The target is a DUF1353 domain-containing protein from Rhodospirillales.

Target sequence: MFLPSSAFRNVAFETPLRIERAIEAVRRDGARVEAILLAPYRVSFDWRNSRWSLTVPAGFKAAPSVPPALHGIVPFWGALFEASICHDYAYWTRCFDTDDSKGGRSHADALLASLMRSGGADFADTAEVYTAVNAFGGSHYFVNAYQPKNGLKLESGK

Starting nanobody, numbered sequentially: QVQLVESGGGSVQAGGSLRLSCVASGDTSGIYGMGWFRQAPGKEREGVAALNRDGGYSYYADSVKGRFTVSLDNAKNTVYLQMNSLKPEDTALYYCAAISVSRRGGIPRGFKRYWGQGTQVTVSA

Co-folded model of the target and the binder:
Amino acid sequence: MFLPSSAFRNVAFETPLRIERAIEAVRRDGARVEAILLAPYRVSFDWRNSRWSLTVPAGFKAAPSVPPALHGIVPFWGALFEASICHDYAYWTRCFDTDDSKGGRSHADALLASLMRSGGADFADTAEVYTAVNAFGGSHYFVNAYQPKNGLKLESGK
Amino acid sequence: QVQLVESGGGSVQAGGSLRLSCVASGDTSGIYGMGWFRQAPGKEREGVAALNRDGGYSYYADSVKGRFTVSLDNAKNTVYLQMNSLKPEDTALYYCAAISVSRRGGIPRGFKRYWGQGTQVTVSA
Repeated sequence: MFLPSSAFRNVAFETPLRIERAIEAVRRDGARVEAILLAPYRVSFDWRNSRWSLTVPAGFKAAPSVPPALHGIVPFWGALFEASICHDYAYWTRCFDTDDSKGGRSHADALLASLMRSGGADFADTAEVYTAVNAFGGSHYFVNAYQPKNGLKLESGK
Repeated sequence: QVQLVESGGGSVQAGGSLRLSCVASGDTSGIYGMGWFRQAPGKEREGVAALNRDGGYSYYADSVKGRFTVSLDNAKNTVYLQMNSLKPEDTALYYCAAISVSRRGGIPRGFKRYWGQGTQVTVSA
């Protein structure tokens, strides 16, 4: 299946990422919170022949599902970390589980890869992170429920 | 640790097909993903295709989508690259790669990359 480079194209980073570090914070799903957003973080992209944006809200307690041990071969800070905020939010909300969206987790993982590449990560690092979240991320995805108010928005007139 | 040995390279005319194989040996129980990279003369190594060990998720470079298919036979610890509709620009040394994970109590503790020695693919006009 050809997901990352064909599913999400023309990525634009609409806002800077503004965070504070979380110390000893744990989410209800048991995940260790790495950061709390101080402002909305917004990215936009082409998906399914339309322009979309995803806005991660201020106050979101980010607990990226990328295994920490992978940081030994893929730099965490930078393109991976920024992409992982959106990925974690997409897992938390299940925003890609729409009526026509079989495999919402697959779309969240593909978005992670597209954001990493657009943020400057090379193919090797991107492929490794993508395969890792595919392999290890299911327990983080399926414990959540779809949230209709989830920051994924079809952009009209643009 | 892990050794990767590629085979199946060779010369073919444009439009032809080749199937590359890569056999993993040694401590393969930790391998969770395998893939293919290539390097043409005078160019940097670039990624071609990768998949996770269960074969359910794959990732392709845009330049090979629709023409190349990566697959895995877990019983043989072998990853394949089926290359169809070959073009002269596919000429390169093709490398197998693997990512292994070490675990403790089911928790990933470390990741390591492994590379094969490469197999040459030459596509003539």

Nothing here is measured: all structures and binding effects are computed predictions.

## Design 1: CDR2 and CDR3

Q: Can I order N52→M + P108→R without worrying about losing binding?

A: No, predicted binding drops. Binder N52 rests against target T131, and binder P108 against target P67. With two longer side chains, no reliable complex emerges, and either substitution could be responsible.

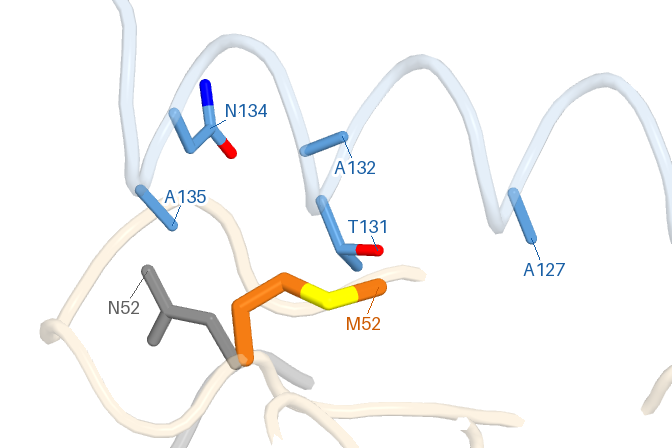
N52→M overlaid on the earlier pose near target T131 and N134, with the old side chain gray, the new orange and target residues blue. Here and below, any dashes link polar atoms that lie close in one sampled model; the text counts only contacts that most of the models share.

## Design 2: CDR1

Q: Would Y32→T make binding worse or better?

A: Worse, by prediction. Y32 hydrogen-bonds to the backbone of target E128 and covers T131, A132 and F136. Threonine is probably too short to span this helical patch, and the pose becomes uncertain.

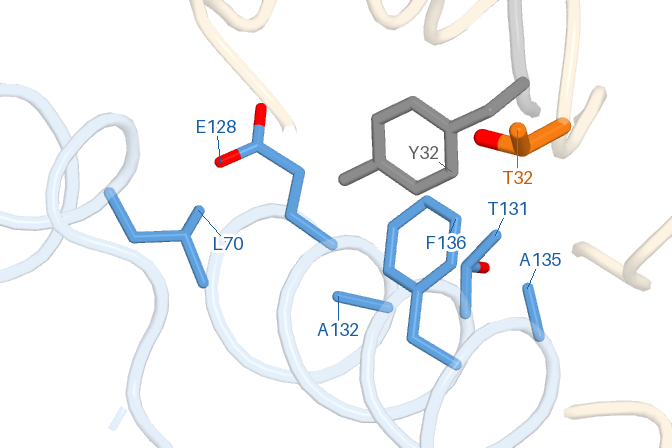
Y32→T beside target E128, T131, A132 and F136.

## Design 3: CDR2

Q: What is the predicted effect of L51→H on binding?

A: Decline. L51 only grazes target T131, so contacts do little to explain why the variant has no dependable pose. Leucine may support the nanobody's own fold.

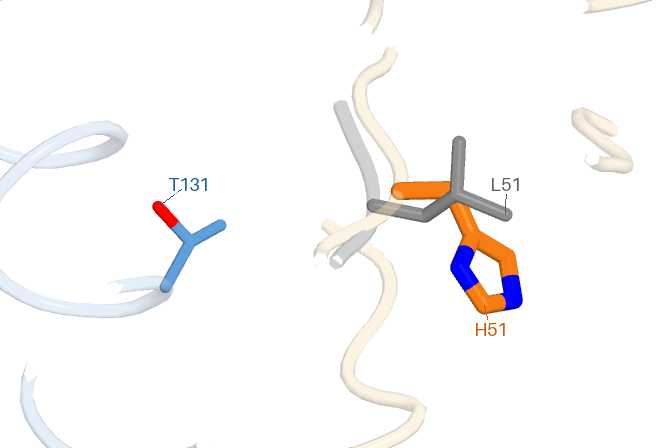
L51→H overlaid on the earlier pose near target T131.

## Design 4: CDR2

Q: If N52→T + S58→T were made, would binding suffer?

A: Yes, it is expected to. N52 meets target T131, while S58 brushes target Y130. Threonine branches close to the backbone and might strain the loop at either site; the complex cannot be placed with confidence.

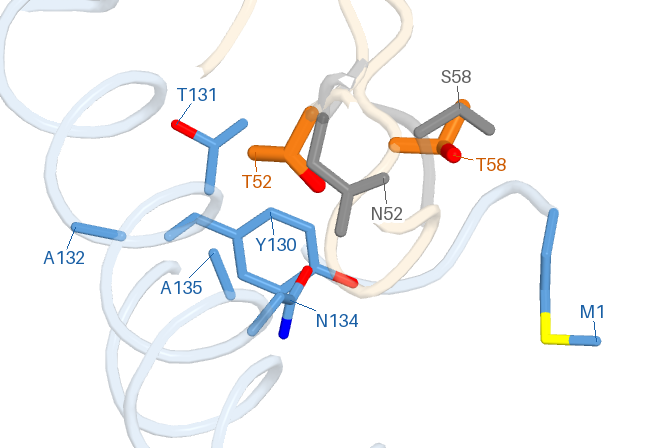
N52→T + S58→T overlaid on the earlier pose near target Y130, T131 and N134.

## Design 5: CDR2 and CDR3

Q: Can I order Y59→S + V101→I without losing binding?

A: No, modelled binding falls. Y59 lies across target F123, T126, A127 and Y130, and V101 touches target F136. Serine would leave much of the first patch bare, though the paired substitutions share suspicion for the unsettled pose.

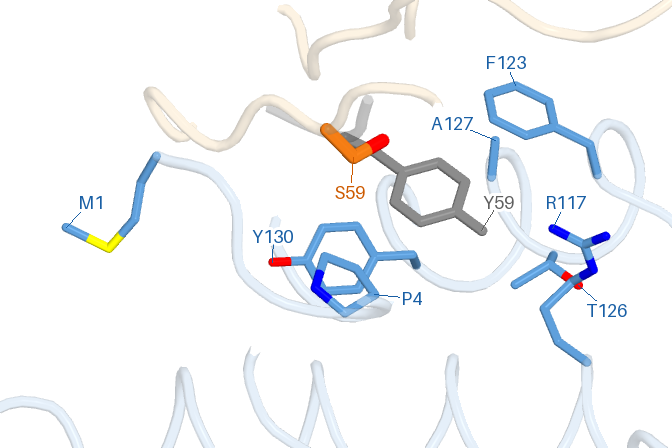
Y59→S overlaid on the earlier pose near target F123, T126, A127 and Y130.

## Design 6: CDR2

Q: Would Y59→T alone make binding worse or better?

A: Worse, the prediction says, with no trustworthy pose. This isolates position 59 and suggests that a small polar side chain cannot cover the greasy surface between target F123 and Y130.

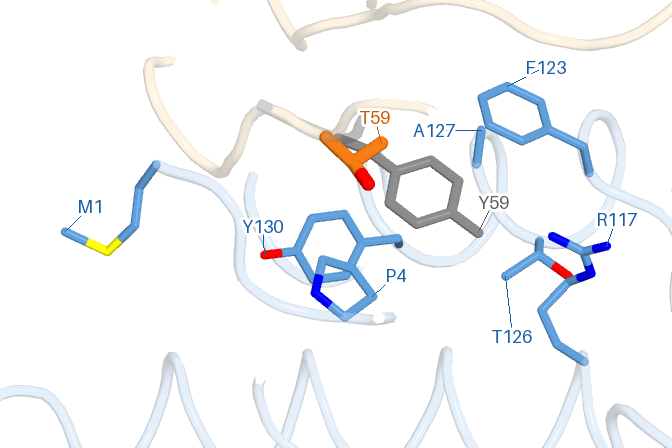
Y59→T overlaid on the earlier pose near target F123, A127 and Y130.

## Design 7: CDR3

Q: What is the computed effect of G110→V on binding?

A: Decline. G110 has only a glancing contact with target A69, and valine leaves the docking uncertain. The loop may need glycine's flexibility to position neighboring binder F111.

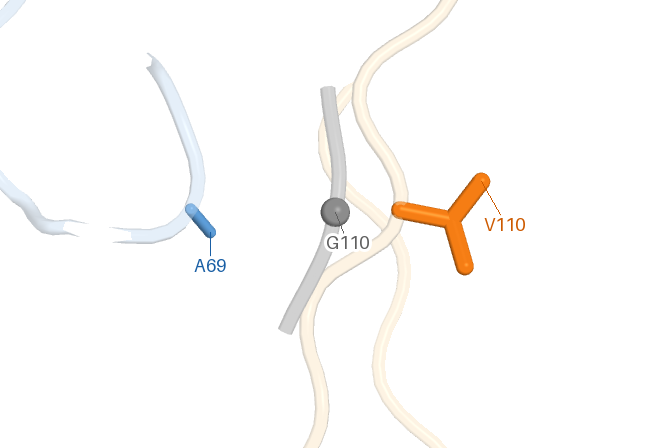
G110→V overlaid on the earlier pose near target A69.

## Design 8: CDR1 and CDR2

Q: If Y32→H + Y57→V were made, would binding suffer?

A: Yes, predicted binding suffers. Histidine offers a smaller, more polar ring to target T131, A132 and F136, while valine shortens the side chain that meets target N134. Either could explain the lack of a convincing complex.

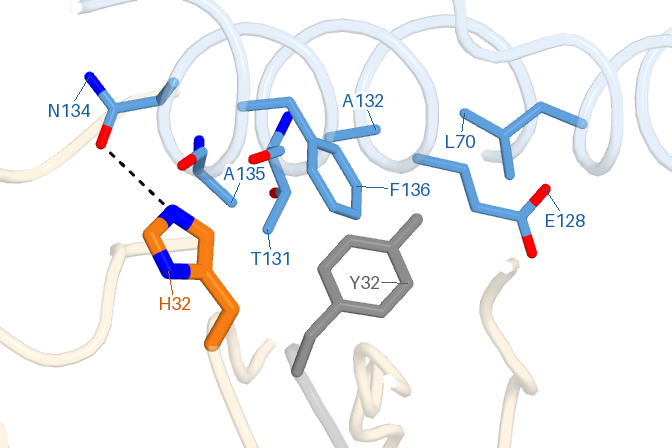
Y32→H beside target T131, A132 and F136.

## Design 9: CDR3

Q: Can I order I99→Y without worrying about losing binding?

A: Yes, predicted binding improves. Isoleucine packs only against target E128. Tyrosine keeps that contact, adds A127 and hydrogen-bonds to the backbone of A124, so its reach and polar tip seem to suit this helix.

Nearby, binder Y32 gains a hydrogen bond to target E128, and binder R113 picks up target A124 while losing its bond to the I73 backbone. This design becomes the incumbent.

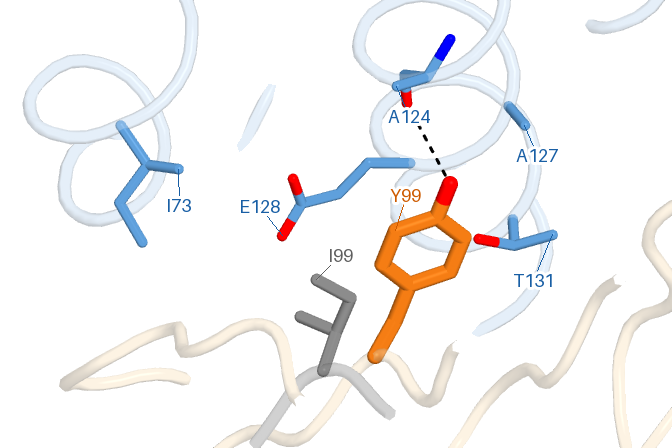
I99→Y beside target A124, A127 and E128.

## Design 10: CDR3

Q: Would F111→E make binding worse or better?

A: Much worse, by prediction. F111 sits among target P67, A69, L70, I73 and F136, all nonpolar. Burying a charge there is probably costly, and no credible pose remains.

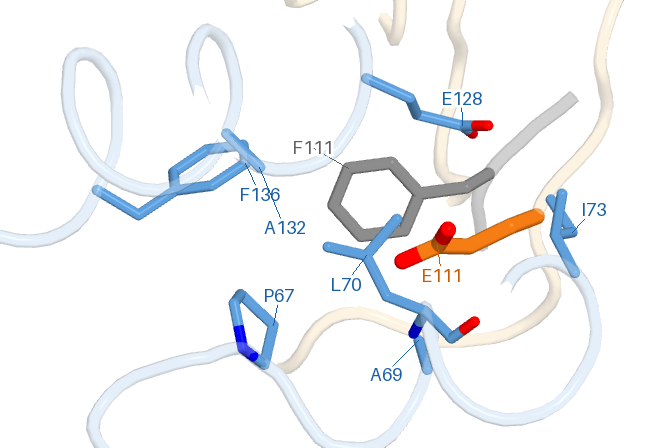
F111→E among target P67, A69, L70, I73 and F136.

## Design 11: CDR2

Q: What is the predicted effect of Y59→L on binding?

A: Improvement. Leucine gives up tyrosine's contacts with target S5 and T126 but keeps F123, A127 and Y130. Binder N52 now packs against target N134, while binder Y57 reaches target D109 and hydrogen-bonds to the S106 backbone.

Leucine plausibly supplies the hydrophobic cover that serine and threonine lack, while letting the loop settle differently. It joins I99→Y in the incumbent.

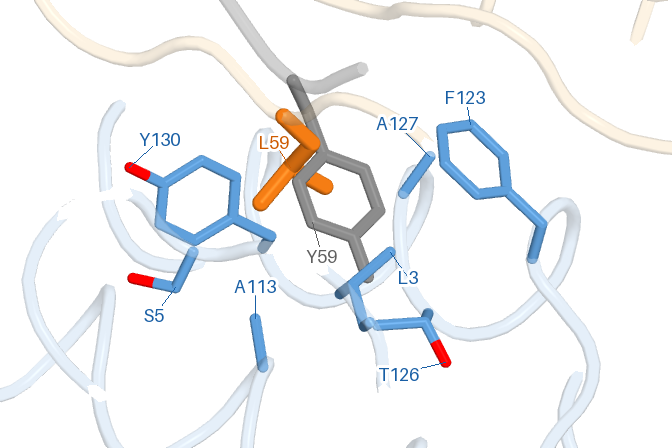
Y59→L beside target F123, A127 and Y130.

## Design 12: CDR2 and CDR3

Q: If N52→P + R109→G were made, would binding suffer?

A: No, it is predicted to improve. Proline loses asparagine's hydrogen bond to target N134 but keeps the packing on T131 and N134 and adds Y130. R109 only skims target A69, and glycine makes no lasting contact.

Binder Y57 shifts too, trading target D109, Y130 and the S106 bond for P4, K102 and a hydrogen bond to H107. Proline may brace CDR2, but neither substitution is tested alone. Both enter the incumbent.

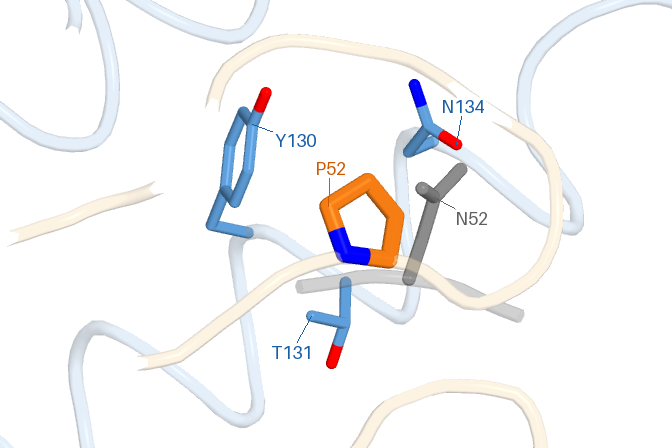
N52→P beside target Y130, T131 and N134.

## Design 13: CDR2

Q: Can I order P52→Y without losing binding?

A: No, predicted binding drops sharply. Tyrosine hydrogen-bonds to target T131 and the A127 backbone, but lets go of N134. Binder Y32 also loses target F136, and binder Y57 loses target K102 and the H107 bond. The bulky ring seems to win its bonds at its neighbors' expense.

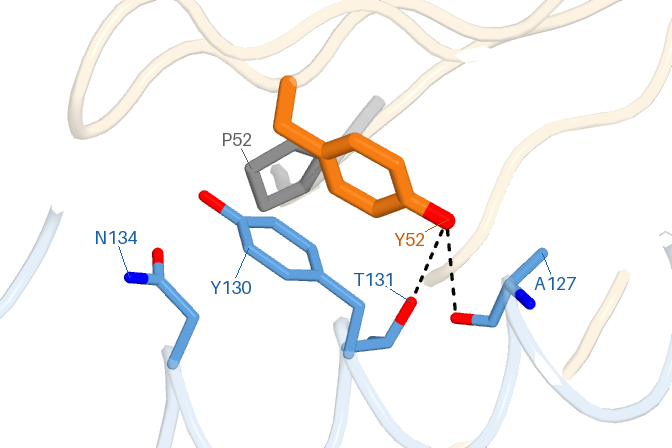
P52→Y beside target A127, Y130, T131 and N134.

## Design 14: CDR1 and CDR2

Q: Would G33→L + L59→F make binding worse or better?

A: Far worse in the model, with no reliable pose. G33 lies just at the edge of target T131, and L59 fits against target A113, F123, A127 and Y130. Both substitutions add bulk, so crowding at either site is plausible.

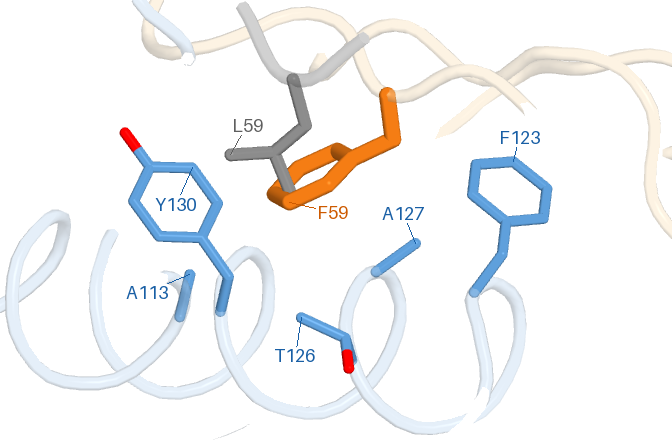
L59→F beside target A113, F123, A127 and Y130.

## Design 15: CDR1

Q: What is the expected effect of Y32→D + G33→H on binding?

A: Decline, and a large one. Aspartate replaces the ring covering target T131, A132, A135 and F136 with a negative charge near E128. Histidine may crowd the space glycine leaves by target T131. The pose is too uncertain to separate these explanations.

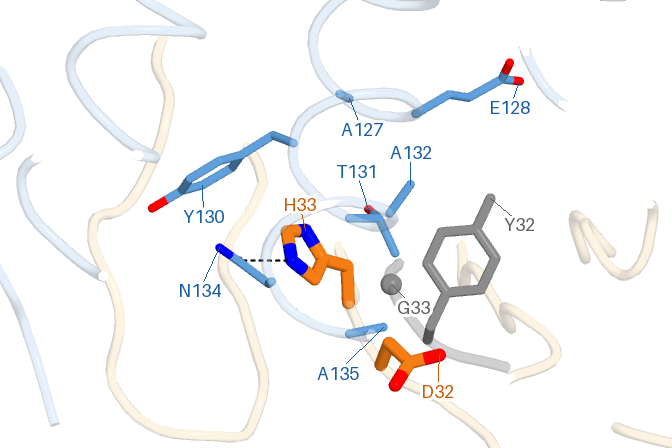
Y32→D + G33→H near target E128, T131, A132 and A135.

## Design 16: CDR2

Q: If G55→I were made, would binding suffer?

A: No, it is predicted to hold about steady. Both residues make only marginal contact with target N134, so the added bulk apparently finds little to grip. The incumbent keeps glycine.

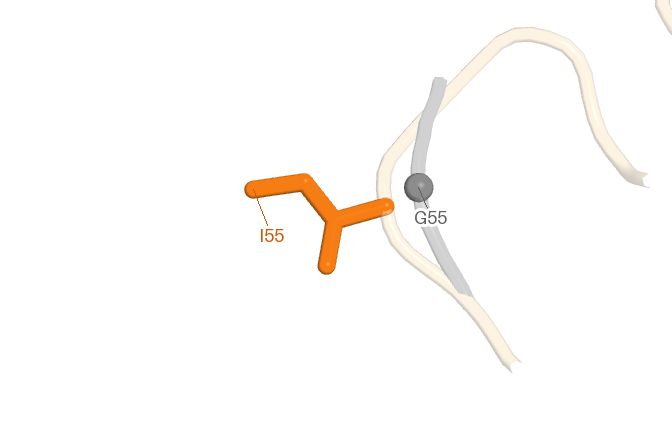
G55→I, with no target residue close enough to draw.

## Design 17: CDR1

Q: Can I order Y32→L without losing binding?

A: Yes, predicted binding stays about level. Leucine keeps target T131, A132 and F136 but gives up A135 and the E128 hydrogen bond. Binder F111 gains target A132, while binder P52 and Y57 lose target T131 and P4, respectively.

Given threonine's decline, hydrophobic coverage seems to matter more here than the hydrogen bond. The incumbent retains tyrosine.

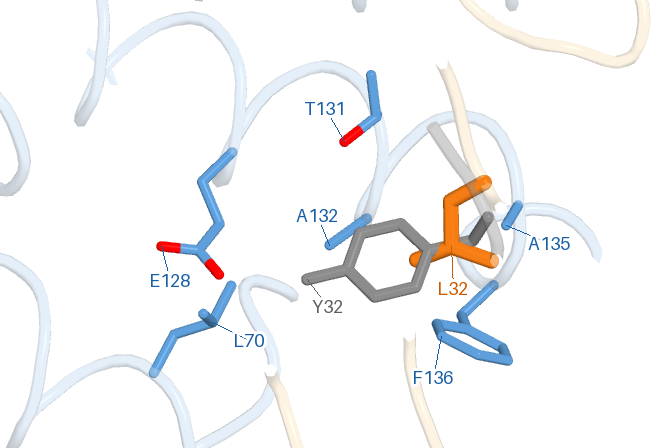
Y32→L beside target E128, T131, A132 and F136.

## Design 18: CDR3

Q: Would R113→L make binding worse or better?

A: Worse, by prediction. Arginine forms salt bridges with target D125 and E128 and rests against A124, whereas leucine holds no stable contact. Binder Y32 and Y99 also lose their hydrogen bonds, suggesting that arginine helps organize this acidic patch. R113 stays.

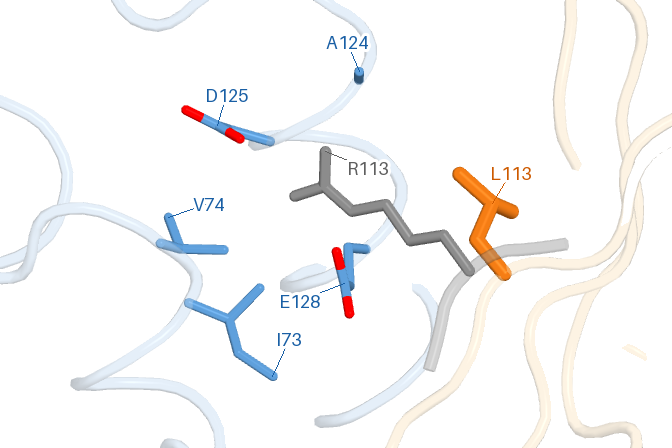
R113→L near target A124, D125 and E128.

## What the target wants

Design 12 is the best overall, carrying N52→P + Y59→L + I99→Y + R109→G. Its predicted binding is far better than the starting nanobody's, and its modelled interface is confident.

Final sequence: QVQLVESGGGSVQAGGSLRLSCVASGDTSGIYGMGWFRQAPGKEREGVAALPRDGGYSLYADSVKGRFTVSLDNAKNTVYLQMNSLKPEDTALYYCAAYSVSRRGGIPGGFKRYWGQGTQVTVSA

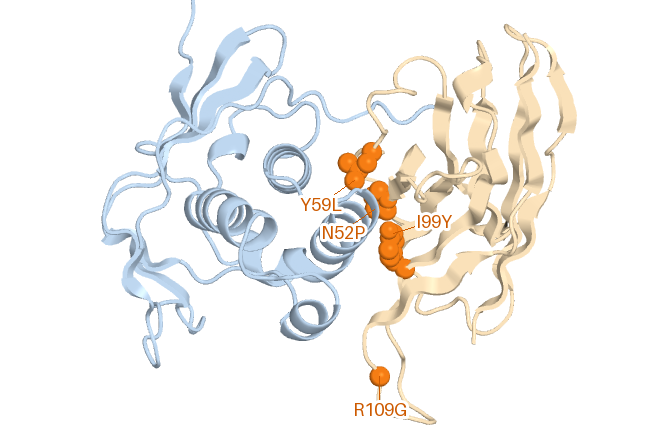
The final complex, with the target pale blue, the binder pale orange and side chains that differ from the start as orange spheres.

The predictions favor hydrophobic coverage of the target's helical face from F123 to F136. On the binder, that means tyrosine or leucine at 32, leucine at 59 and phenylalanine at 111, which also meets target P67, A69 and L70. Binder F37 and A50 add packing on target F123, and binder V101 on target F136.

They also favor well-placed polar groups: binder Y99 bonding to the target A124 backbone, binder R113 pairing with target D125 and E128, and binder Y57 bonding to target H107. Compact proline suits binder position 52, though it arrives together with G109.

The predictions argue against small polar residues at binder positions 32 and 59, tyrosine at 52, histidine at 51, valine at 110, glutamate at 111 and removing the charge at 113. Enlarging binder G33 also looks risky, although it is only tried alongside other substitutions.